A site made of helix surfaces, a short strand and loops poses a mixed chemical problem. The strand's backbone needs hydrogen-bond partners, the hydrophobic side chains around it favor burial, and the charged groups beside them are costly to strip of water. Here that site belongs to the omega subunit of DNA-directed RNA polymerase from Aerococcus, and the binder is an antibody Fv. Nothing is measured in a laboratory: the structures and the effect of every change are computed.

Target sequence: MIIYPSIDRLLEKVNSKYSLCSVSAKRAHDLQVNRNPMLNEYRSPKYVGQALEEITSNDLVIDPESLR

Starting Fv: VH: QVQLVQSGGEVKKPGASVKVSCKASGYTSSGSYVSWVRQAPGQGLEWMGWINSADDETNYEQKFQGRVTMTTDTSTGTAYMELRSLTSDDTAVYYCARIQLIFHDDGLADTMGVWGQGTTVTVSS VL: DIQLTQSPDSLAVSLGERATINCKSSQSLLDEEEGRYNLAWYQQKPGQPPKLLIYWASILHSGVPDRFSGSGSGTDFTLTISSLQAEDVAVYYCQQNLQDPVTFGGGTKVDIK

Predicted complex (target, then binder):
């Protein structure tokens, strides 16, 4: 069962709240437009939440240089 | 922290089949795109195809059409590649590689960022 | 299908010197949607799987030493090791992921002179 990630668990993988917003927004739009999910099942009904789940699964990663 | 662990090496006779497994370790599931790439001794990398475990869609390289079957078992988080009608030309190391999206400069890059350790398949008479 | 041709097939470079590897594609690798060249470089040491070094032709993957750099556009791409180290002895592959089938260059073996 995929559990909706807490903000604390997401911050373990991402060291900036601003980067988390940027990546989740970009991926949410990508999911909506290109219909290219990386998980066979999502807990969240919203694309932003689904993007966060993909970060937790390590299917979506943030290049540390983009956090600058 | 993310690893792909493949099944052990195998020795096969011509005409047989081989089925290689690839299991994700850590937080990731096997529920994403998995590519299979092989490498014959002393040779380069050869892409065989991919499977998307989200919908079981596959795309095989034409050379392997009809001989390869890629599947997933979502209950175990494991991807499989089966190659049939083996010949000595199929002697190679077989790798699984998981697709990752990398976020950089407000773009998303598709990469083969995570690789399994490889499975040696030897086909000998 | 997009074919990738690497040159040279092998090269020997003295420690601390520059190594240069070329990759030419049969057609442009520009991803129109992202505005990036979908060309990656991988390092493979004996008995190990390939390791991603560079993506989008020039972006250094996290954890890769900055002596590695990538450049190029269109159909012509280059991997440079500015100061060769002993641990850089490996085979290097370019790879396009712009369209299926995914293809790799033939590889370039780098040795110490």
């Amino acid at each position: 069962m995929i559990i909706y990630p807490s903000i604390d668990r997401l911050l373990e993988k991402v060291n900036s709240k601003y980067s988390l917003c940027s990546v989740s927004a970009k991926r949410a739009h990508d999911l909506q437009v290109n219909r290219n999910p990386m998980l066979n099942e999502y807990r969240s009904p919203k694309y932003v939440g689904q993007a966060l789940e993909e970060i937790t699964s390590n299917d979506l990663v943030i290049d540390p240089e983009s956090l600058r | 922290q993310v690893q792909l662990v493949q099944s052990g090496g195998e020795v096969k006779k011509p005409g047989a089949s081989v089925k290689v497994s690839c299991k994700a370790s850590g937080y990731t599931s096997s529920g994403s795109y998995v590519s299979w790439v092989r490498q014959a001794p002393g040779q380069g990398l050869e892409w065989m195809g991919w499977i998307n475990s989200a919908d079981d869609e596959t795309n095989y390289e034409q050379k392997f059409q009809g001989r390869v079957t890629m599947t997933t078992d979502t209950s175990t988080g494991t991807a499989y590649m089966e190659l049939r009608s083996l010949t000595s030309d199929d002697t190679a190391v077989y790798y699984c590689a998981r697709i990752q999206l990398i976020f950089h400069d407000d773009g998303l890059a598709d990469t083969m960022g995570v690789w399994g350790q490889g499975t040696t398949v030897t086909v000998s008479s | 299908d997009i074919q990738l041709t690497q040159s040279p097939d092998s090269l020997a470079v003295s420690l601390g010197e520059r190594a240069t590897i070329n990759c030419k594609s049969s057609q442009s690798l520009l991803d129109e949607e992202e505005g990036r060249y979908n060309l990656a470089w991988y390092q493979q040491k004996p008995g190990q799987p390939p390791k991603l070094l560079i993506y989008w032709a020039s972006i250094l993957h996290s954890g890769v030493p900055d002596r590695f750099s990538g450049s190029g556009s269109g159909t012509d791409f280059t991997l440079t090791i500015s100061s060769l180290q002993a641990e850089d002895v490996a085979v290097y592959y370019c790879q396009q992921n712009l369209q299926d089938p995914v293809t790799f260059g033939g590889g370039t073996k780098v040795d110490i002179k």

Numbering runs sequentially along each chain and follows no antibody scheme. In the starting model, CDR-H3 lies along the target strand, pairing backbone to backbone with Asp59, Val61 and Asp63 of the target, while its side chains reach the helix that bears Val23, Lys26 and Arg27. Each mutant is made from, and compared with, the template, meaning the best design so far.

Carrying heavy-chain L101F, the binder forms a predicted interaction far weaker than the template's. The leucine rests against target Arg27, Met38 and Leu60, and its backbone hydrogen-bonds to Asp59 and Val61. With phenylalanine, the model finds no reliable placement for the antibody. A rigid ring may fit this space too poorly for the backbones to stay paired.

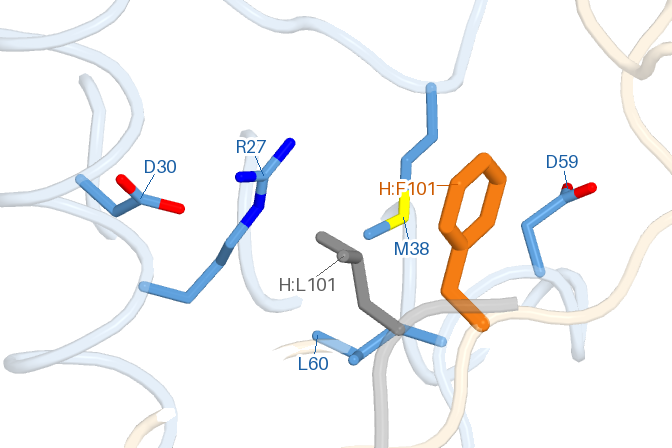
Heavy-chain L101F near target Arg27, Met38 and Leu60, with the old side chain in gray, the new one in orange and target residues in blue. Here and below, any dashes link polar atoms that lie close in one sampled model; the description keeps to bonds found in a majority of the models.

As far as predicted binding goes, heavy-chain N52R with F103Y is beneficial. Position 52 only grazes target Pro37, before and after. Tyrosine at 103 keeps the phenylalanine's packing against target Ser22, Val23, Lys26 and Ile62 and its backbone bonds to Val61 and Asp63, and also reaches Ser66. Heavy-chain Ile102 loses its contact with target Val61. A ring with a polar tip plausibly suits this partly polar surface, although the two changes cannot be separated. Both enter the template.

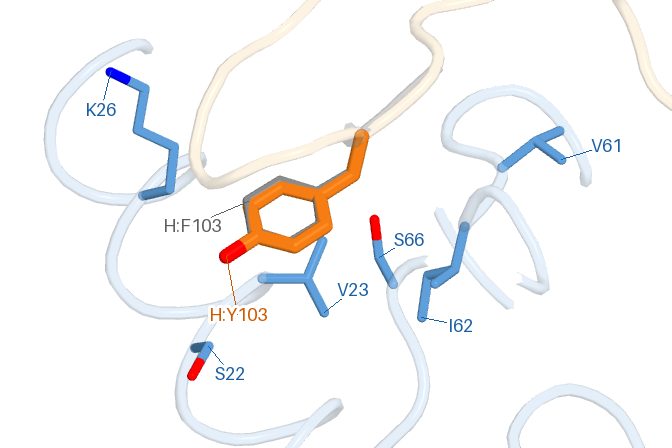
Heavy-chain F103Y among target Ser22, Val23, Lys26, Ile62 and Ser66.

The mutant with heavy-chain G31S, Y103L and L108F is expected to bind far less strongly than the template. It yields no trustworthy complex. Three contact points change at once: the Gly31 backbone bonds to target Asn40, Tyr103 sits between the target's helix and strand, and Leu108 covers target Lys26, Arg27 and Asp30. Losing the ring at 103 or crowding the helix at 108 could each be responsible.

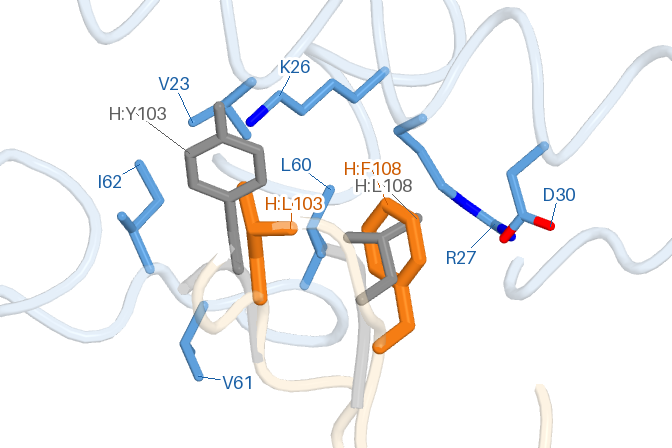
Heavy-chain Y103L and L108F beside target Val23, Lys26, Arg27, Asp30 and Ile62.

With heavy-chain D110Y, the binder's modelled interaction is stronger than the template's. This CDR-H3 aspartate has no stable partner on the target, whereas the longer tyrosine hydrogen-bonds to target Asn36. Heavy-chain Ser30 also gains a hydrogen bond to target Asn40, while heavy-chain Thr28 leaves target Ser57. The benefit may come from trading a charge that pairs with nothing on the target for a neutral group that reaches the loop. The change is kept.

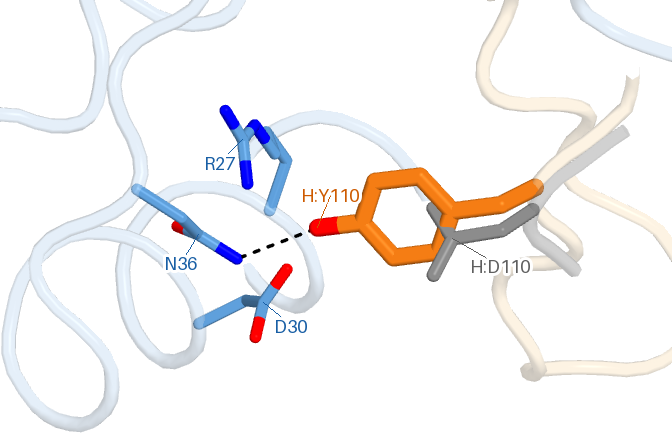
Heavy-chain D110Y with target Arg27, Asp30 and Asn36.

For predicted binding, combining heavy-chain Y103W and D105L with light-chain L60Q is detrimental. Tryptophan retains the helix packing and backbone bonds of position 103 and touches target Ile62. The backbone of heavy-chain Leu105 bonds to target Ser66, where the template's aspartate makes no lasting contact, and light-chain position 60 still only brushes target Asp63. Elsewhere, heavy-chain Gln100 gains target Val61 and heavy-chain Tyr110 bonds to target Asp30. These gains do not explain the decline, and they show that more contacts need not mean a better design. The template stands.

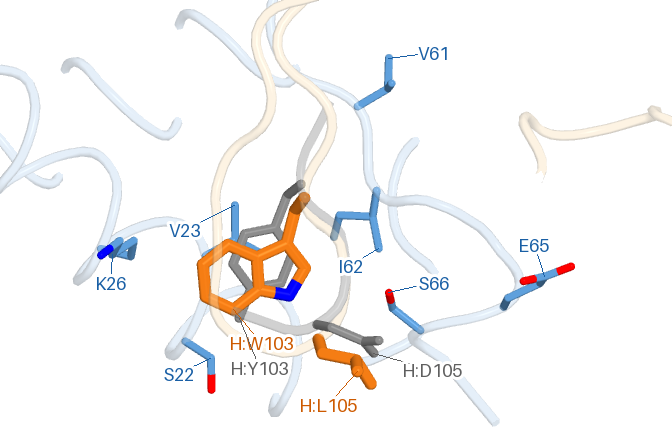
Heavy-chain Y103W and D105L near target Val23, Lys26, Ile62 and Ser66.

The heavy-chain D106N mutant is predicted to bind about as strongly as the template. Both aspartate and asparagine lie just at the edge of contact with target Lys26. Removing the charge has no evident cost, which suggests that it forms no useful ion pair. The change is set aside.

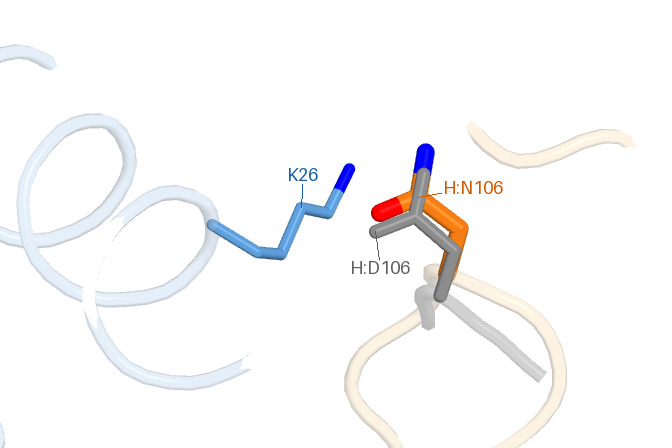
Heavy-chain D106N beside target Lys26.

Carrying heavy-chain S30L, the binder forms a computed interaction that roughly matches the template's. The serine in CDR-H1 hydrogen-bonds to target Asn40, while leucine finds no regular partner. Heavy-chain Thr28 regains target Ser57, heavy-chain Ser32 pairs its backbone with target Met38, and heavy-chain Ala54 loses target Pro37. This edge of the interface seems able to exchange one set of contacts for another. Serine stays.

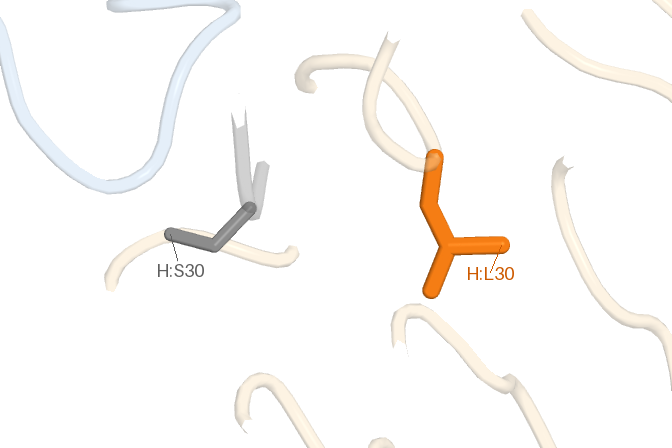
Heavy-chain S30L, with the old binder laid onto the new pose and no target residue close enough to draw.

As far as modelled binding goes, light-chain L60R is neutral. An arginine in CDR-L2 might pair with target Asp63, but like the leucine it hardly reaches that residue, and heavy-chain Ile102 loses its own contact there. An opposite charge nearby does not guarantee a salt bridge. The template is unchanged.

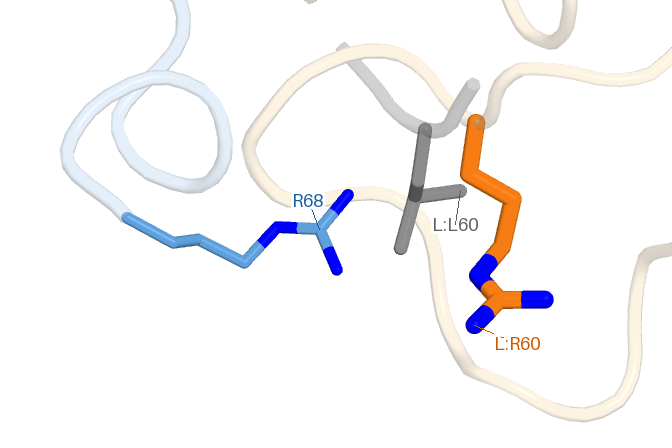
Light-chain L60R near target Arg68.

The heavy-chain L101H mutant is expected to bind far more weakly than the template. No dependable pose replaces the one in which leucine nestles among target Arg27, Met38 and Leu60. Histidine is smaller and more polar than phenylalanine but fares similarly, pointing to their shared flat, rigid shape as the likely problem.

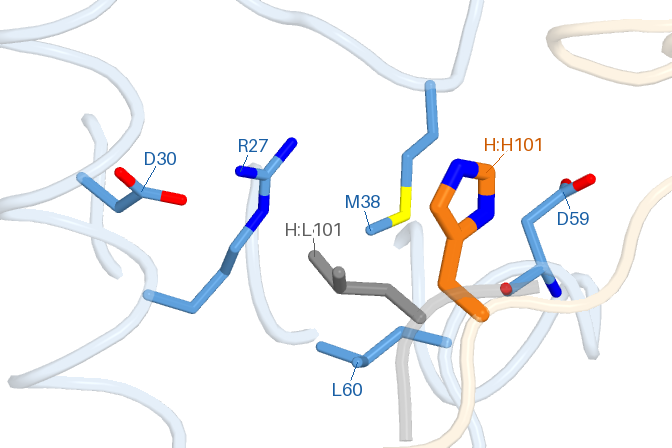
Heavy-chain L101H among target Arg27, Met38, Asp59 and Leu60.

With heavy-chain G31I and S32G, the predicted interaction is about equal to the template's. Position 31 gives up its faint contact with target Met38, Leu39 and Asn40, and position 32 remains marginal, near Met38 and now Asp59. Heavy-chain Ala54 gains packing against target Met38 and Leu39, and heavy-chain Arg98 bonds to the backbone of target Ser57, but heavy-chain Ser30 loses target Asn40. CDR-H1 again appears adaptable, and neither change is kept.

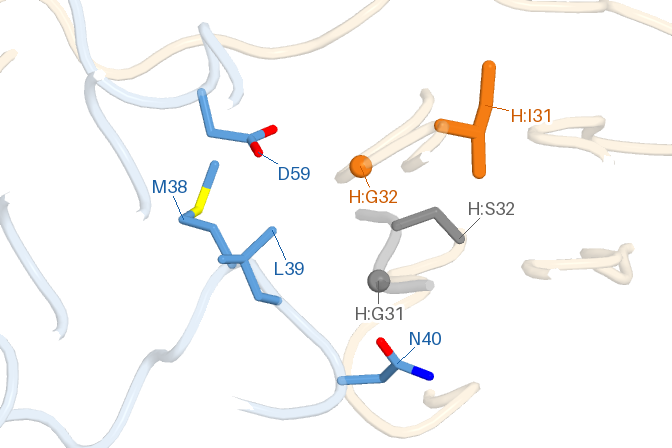
Heavy-chain G31I and S32G beside target Met38, Leu39, Asn40 and Asp59.

For computed binding, heavy-chain R98Y with Y103T is severely detrimental. The template's Arg98 forms a salt bridge with target Asp59, and its Tyr103 spreads over target Ser22, Val23 and Lys26. The mutant cannot be placed with confidence. Tyrosine cannot supply the positive charge, and threonine is probably too short to cover the helix, so either loss could account for the result.

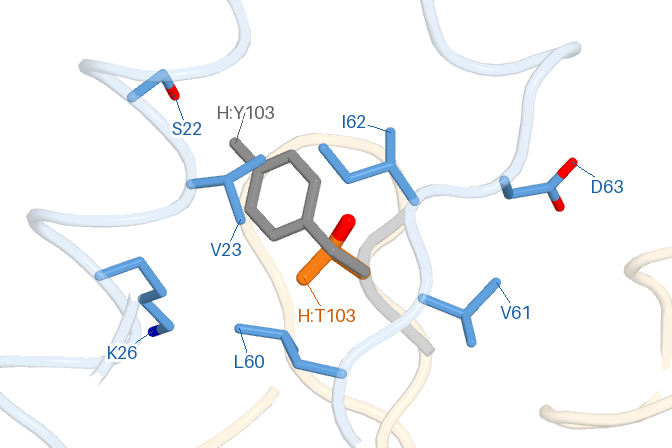
Heavy-chain Y103T near target Ser22, Val23, Lys26 and Ile62.

The heavy-chain Y33M mutant is predicted to bind more strongly than the template. Both side chains lie against target Met38. Heavy-chain Ala54 gains target Met38 and Leu39, heavy-chain Arg98 bonds to the backbone of target Ser57, and heavy-chain Thr74 loses target Asn40. Flexible methionine may fit the target loop more comfortably than a ring does. The same new contacts appear in the neutral G31I and S32G mutant, however, so they are not a full explanation. Met33 joins the template.

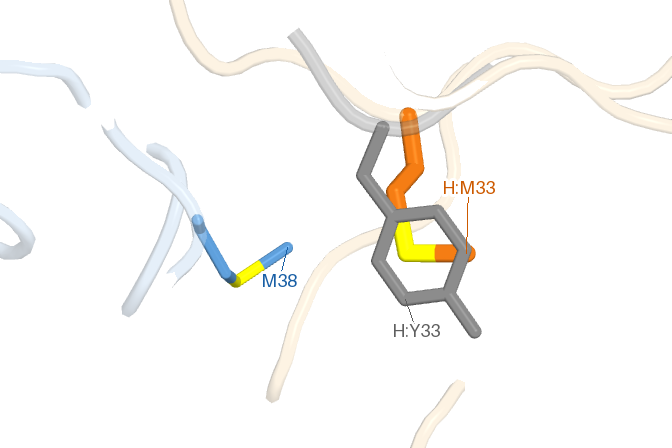
Heavy-chain Y33M against target Met38.

Carrying heavy-chain H104Y and D106N with light-chain V102W, the binder forms a stronger modelled interaction than the template. Histidine at 104 lies against target Asp63 and Glu65, and tyrosine extends this coverage to Ser66. Heavy-chain position 106 stays at the fringe of target Lys26, and light-chain position 102, in CDR-L3, has no consistent target contact in either form. Since D106N alone is neutral in an earlier template, the larger ring at 104 is a plausible contributor, but it is not isolated. All three changes are carried forward.

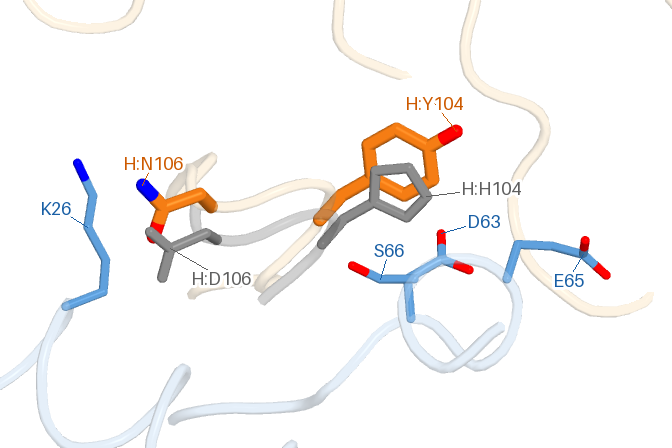
Heavy-chain H104Y and D106N with target Lys26, Asp63, Glu65 and Ser66.

As far as expected binding goes, heavy-chain Y104F is neutral. Phenylalanine covers target Asp63, Glu65 and Ser66 just as tyrosine does. The hydroxyl therefore looks dispensable, even on this acidic surface, with the ring providing the contact. Tyrosine remains.

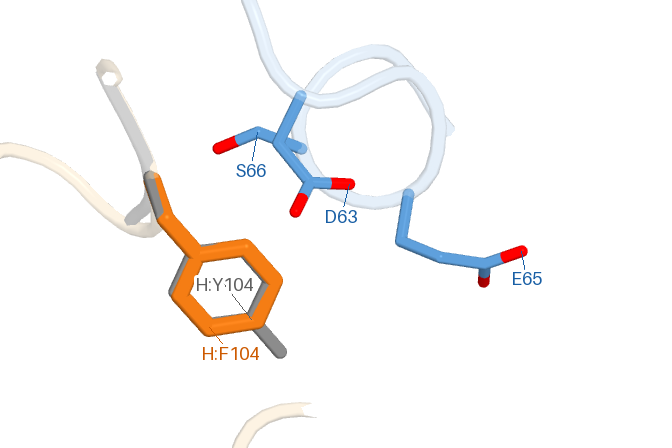
Heavy-chain Y104F over target Asp63, Glu65 and Ser66.

The heavy-chain L101Q mutant is predicted to bind less strongly than the template. Glutamine preserves the backbone bonds to target Asp59 and Val61, packs against Arg27 and Met38, and adds hydrogen bonds to Arg27 and Asp30. It loses the leucine's contact with target Leu60, however, and heavy-chain Tyr104 loses target Ser66. A flexible side chain seems to fit where rings do not, but its new bonds probably fail to repay the lost hydrophobic contact and the cost of burying an amide. Leucine stays.

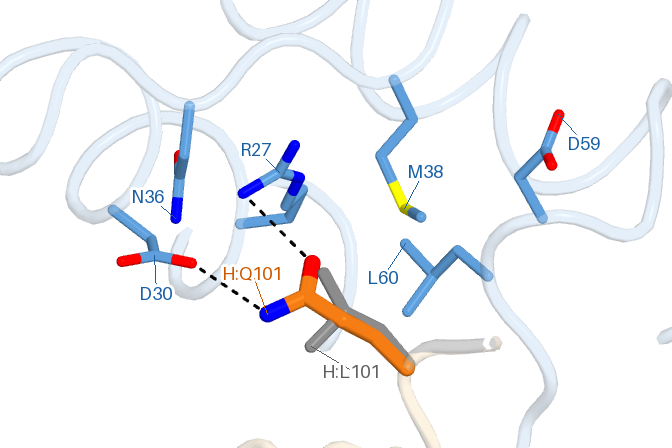
Heavy-chain L101Q among target Arg27, Asp30, Met38 and Leu60.

The best design carries heavy-chain Y33M, N52R, F103Y, H104Y, D106N and D110Y with light-chain V102W. Its interface is modelled with confidence, and its predicted binding is far stronger than that of the starting Fv.

Final Fv: VH: QVQLVQSGGEVKKPGASVKVSCKASGYTSSGSMVSWVRQAPGQGLEWMGWIRSADDETNYEQKFQGRVTMTTDTSTGTAYMELRSLTSDDTAVYYCARIQLIYYDNGLAYTMGVWGQGTTVTVSS VL: DIQLTQSPDSLAVSLGERATINCKSSQSLLDEEEGRYNLAWYQQKPGQPPKLLIYWASILHSGVPDRFSGSGSGTDFTLTISSLQAEDVAVYYCQQNLQDPWTFGGGTKVDIK

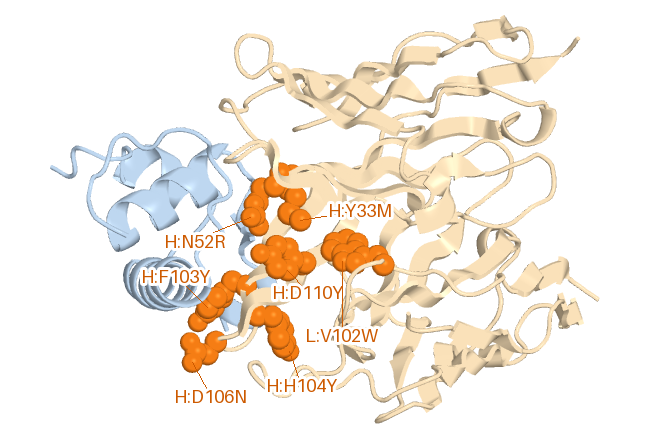
The final complex, with the target in pale blue, the binder in pale orange and side chains that differ from the start as orange spheres.

The predictions favor a binder whose CDR-H3 pairs its backbone with target Asp59, Val61 and Asp63 through heavy-chain positions 101 and 103. Position 101 does best as leucine, against target Arg27 and Leu60. Position 103 suits tyrosine or phenylalanine against the target helix, and position 104 takes either ring over target Asp63, Glu65 and Ser66. At the target loop, the models prefer heavy-chain Met33 against Met38 and heavy-chain Tyr110 bonded to Asn36. They also retain heavy-chain Arg98 paired with target Asp59 and heavy-chain Leu108 on the helix, although neither is tested alone.

The changes to avoid, by these predictions, are rings or a polar amide at heavy-chain 101. Leucine, threonine and tryptophan at 103 are suspect too, though each appears only alongside other changes. Heavy-chain positions 30 to 32 and 106 and light-chain position 60 tolerate some variation but show no gain when changed by themselves.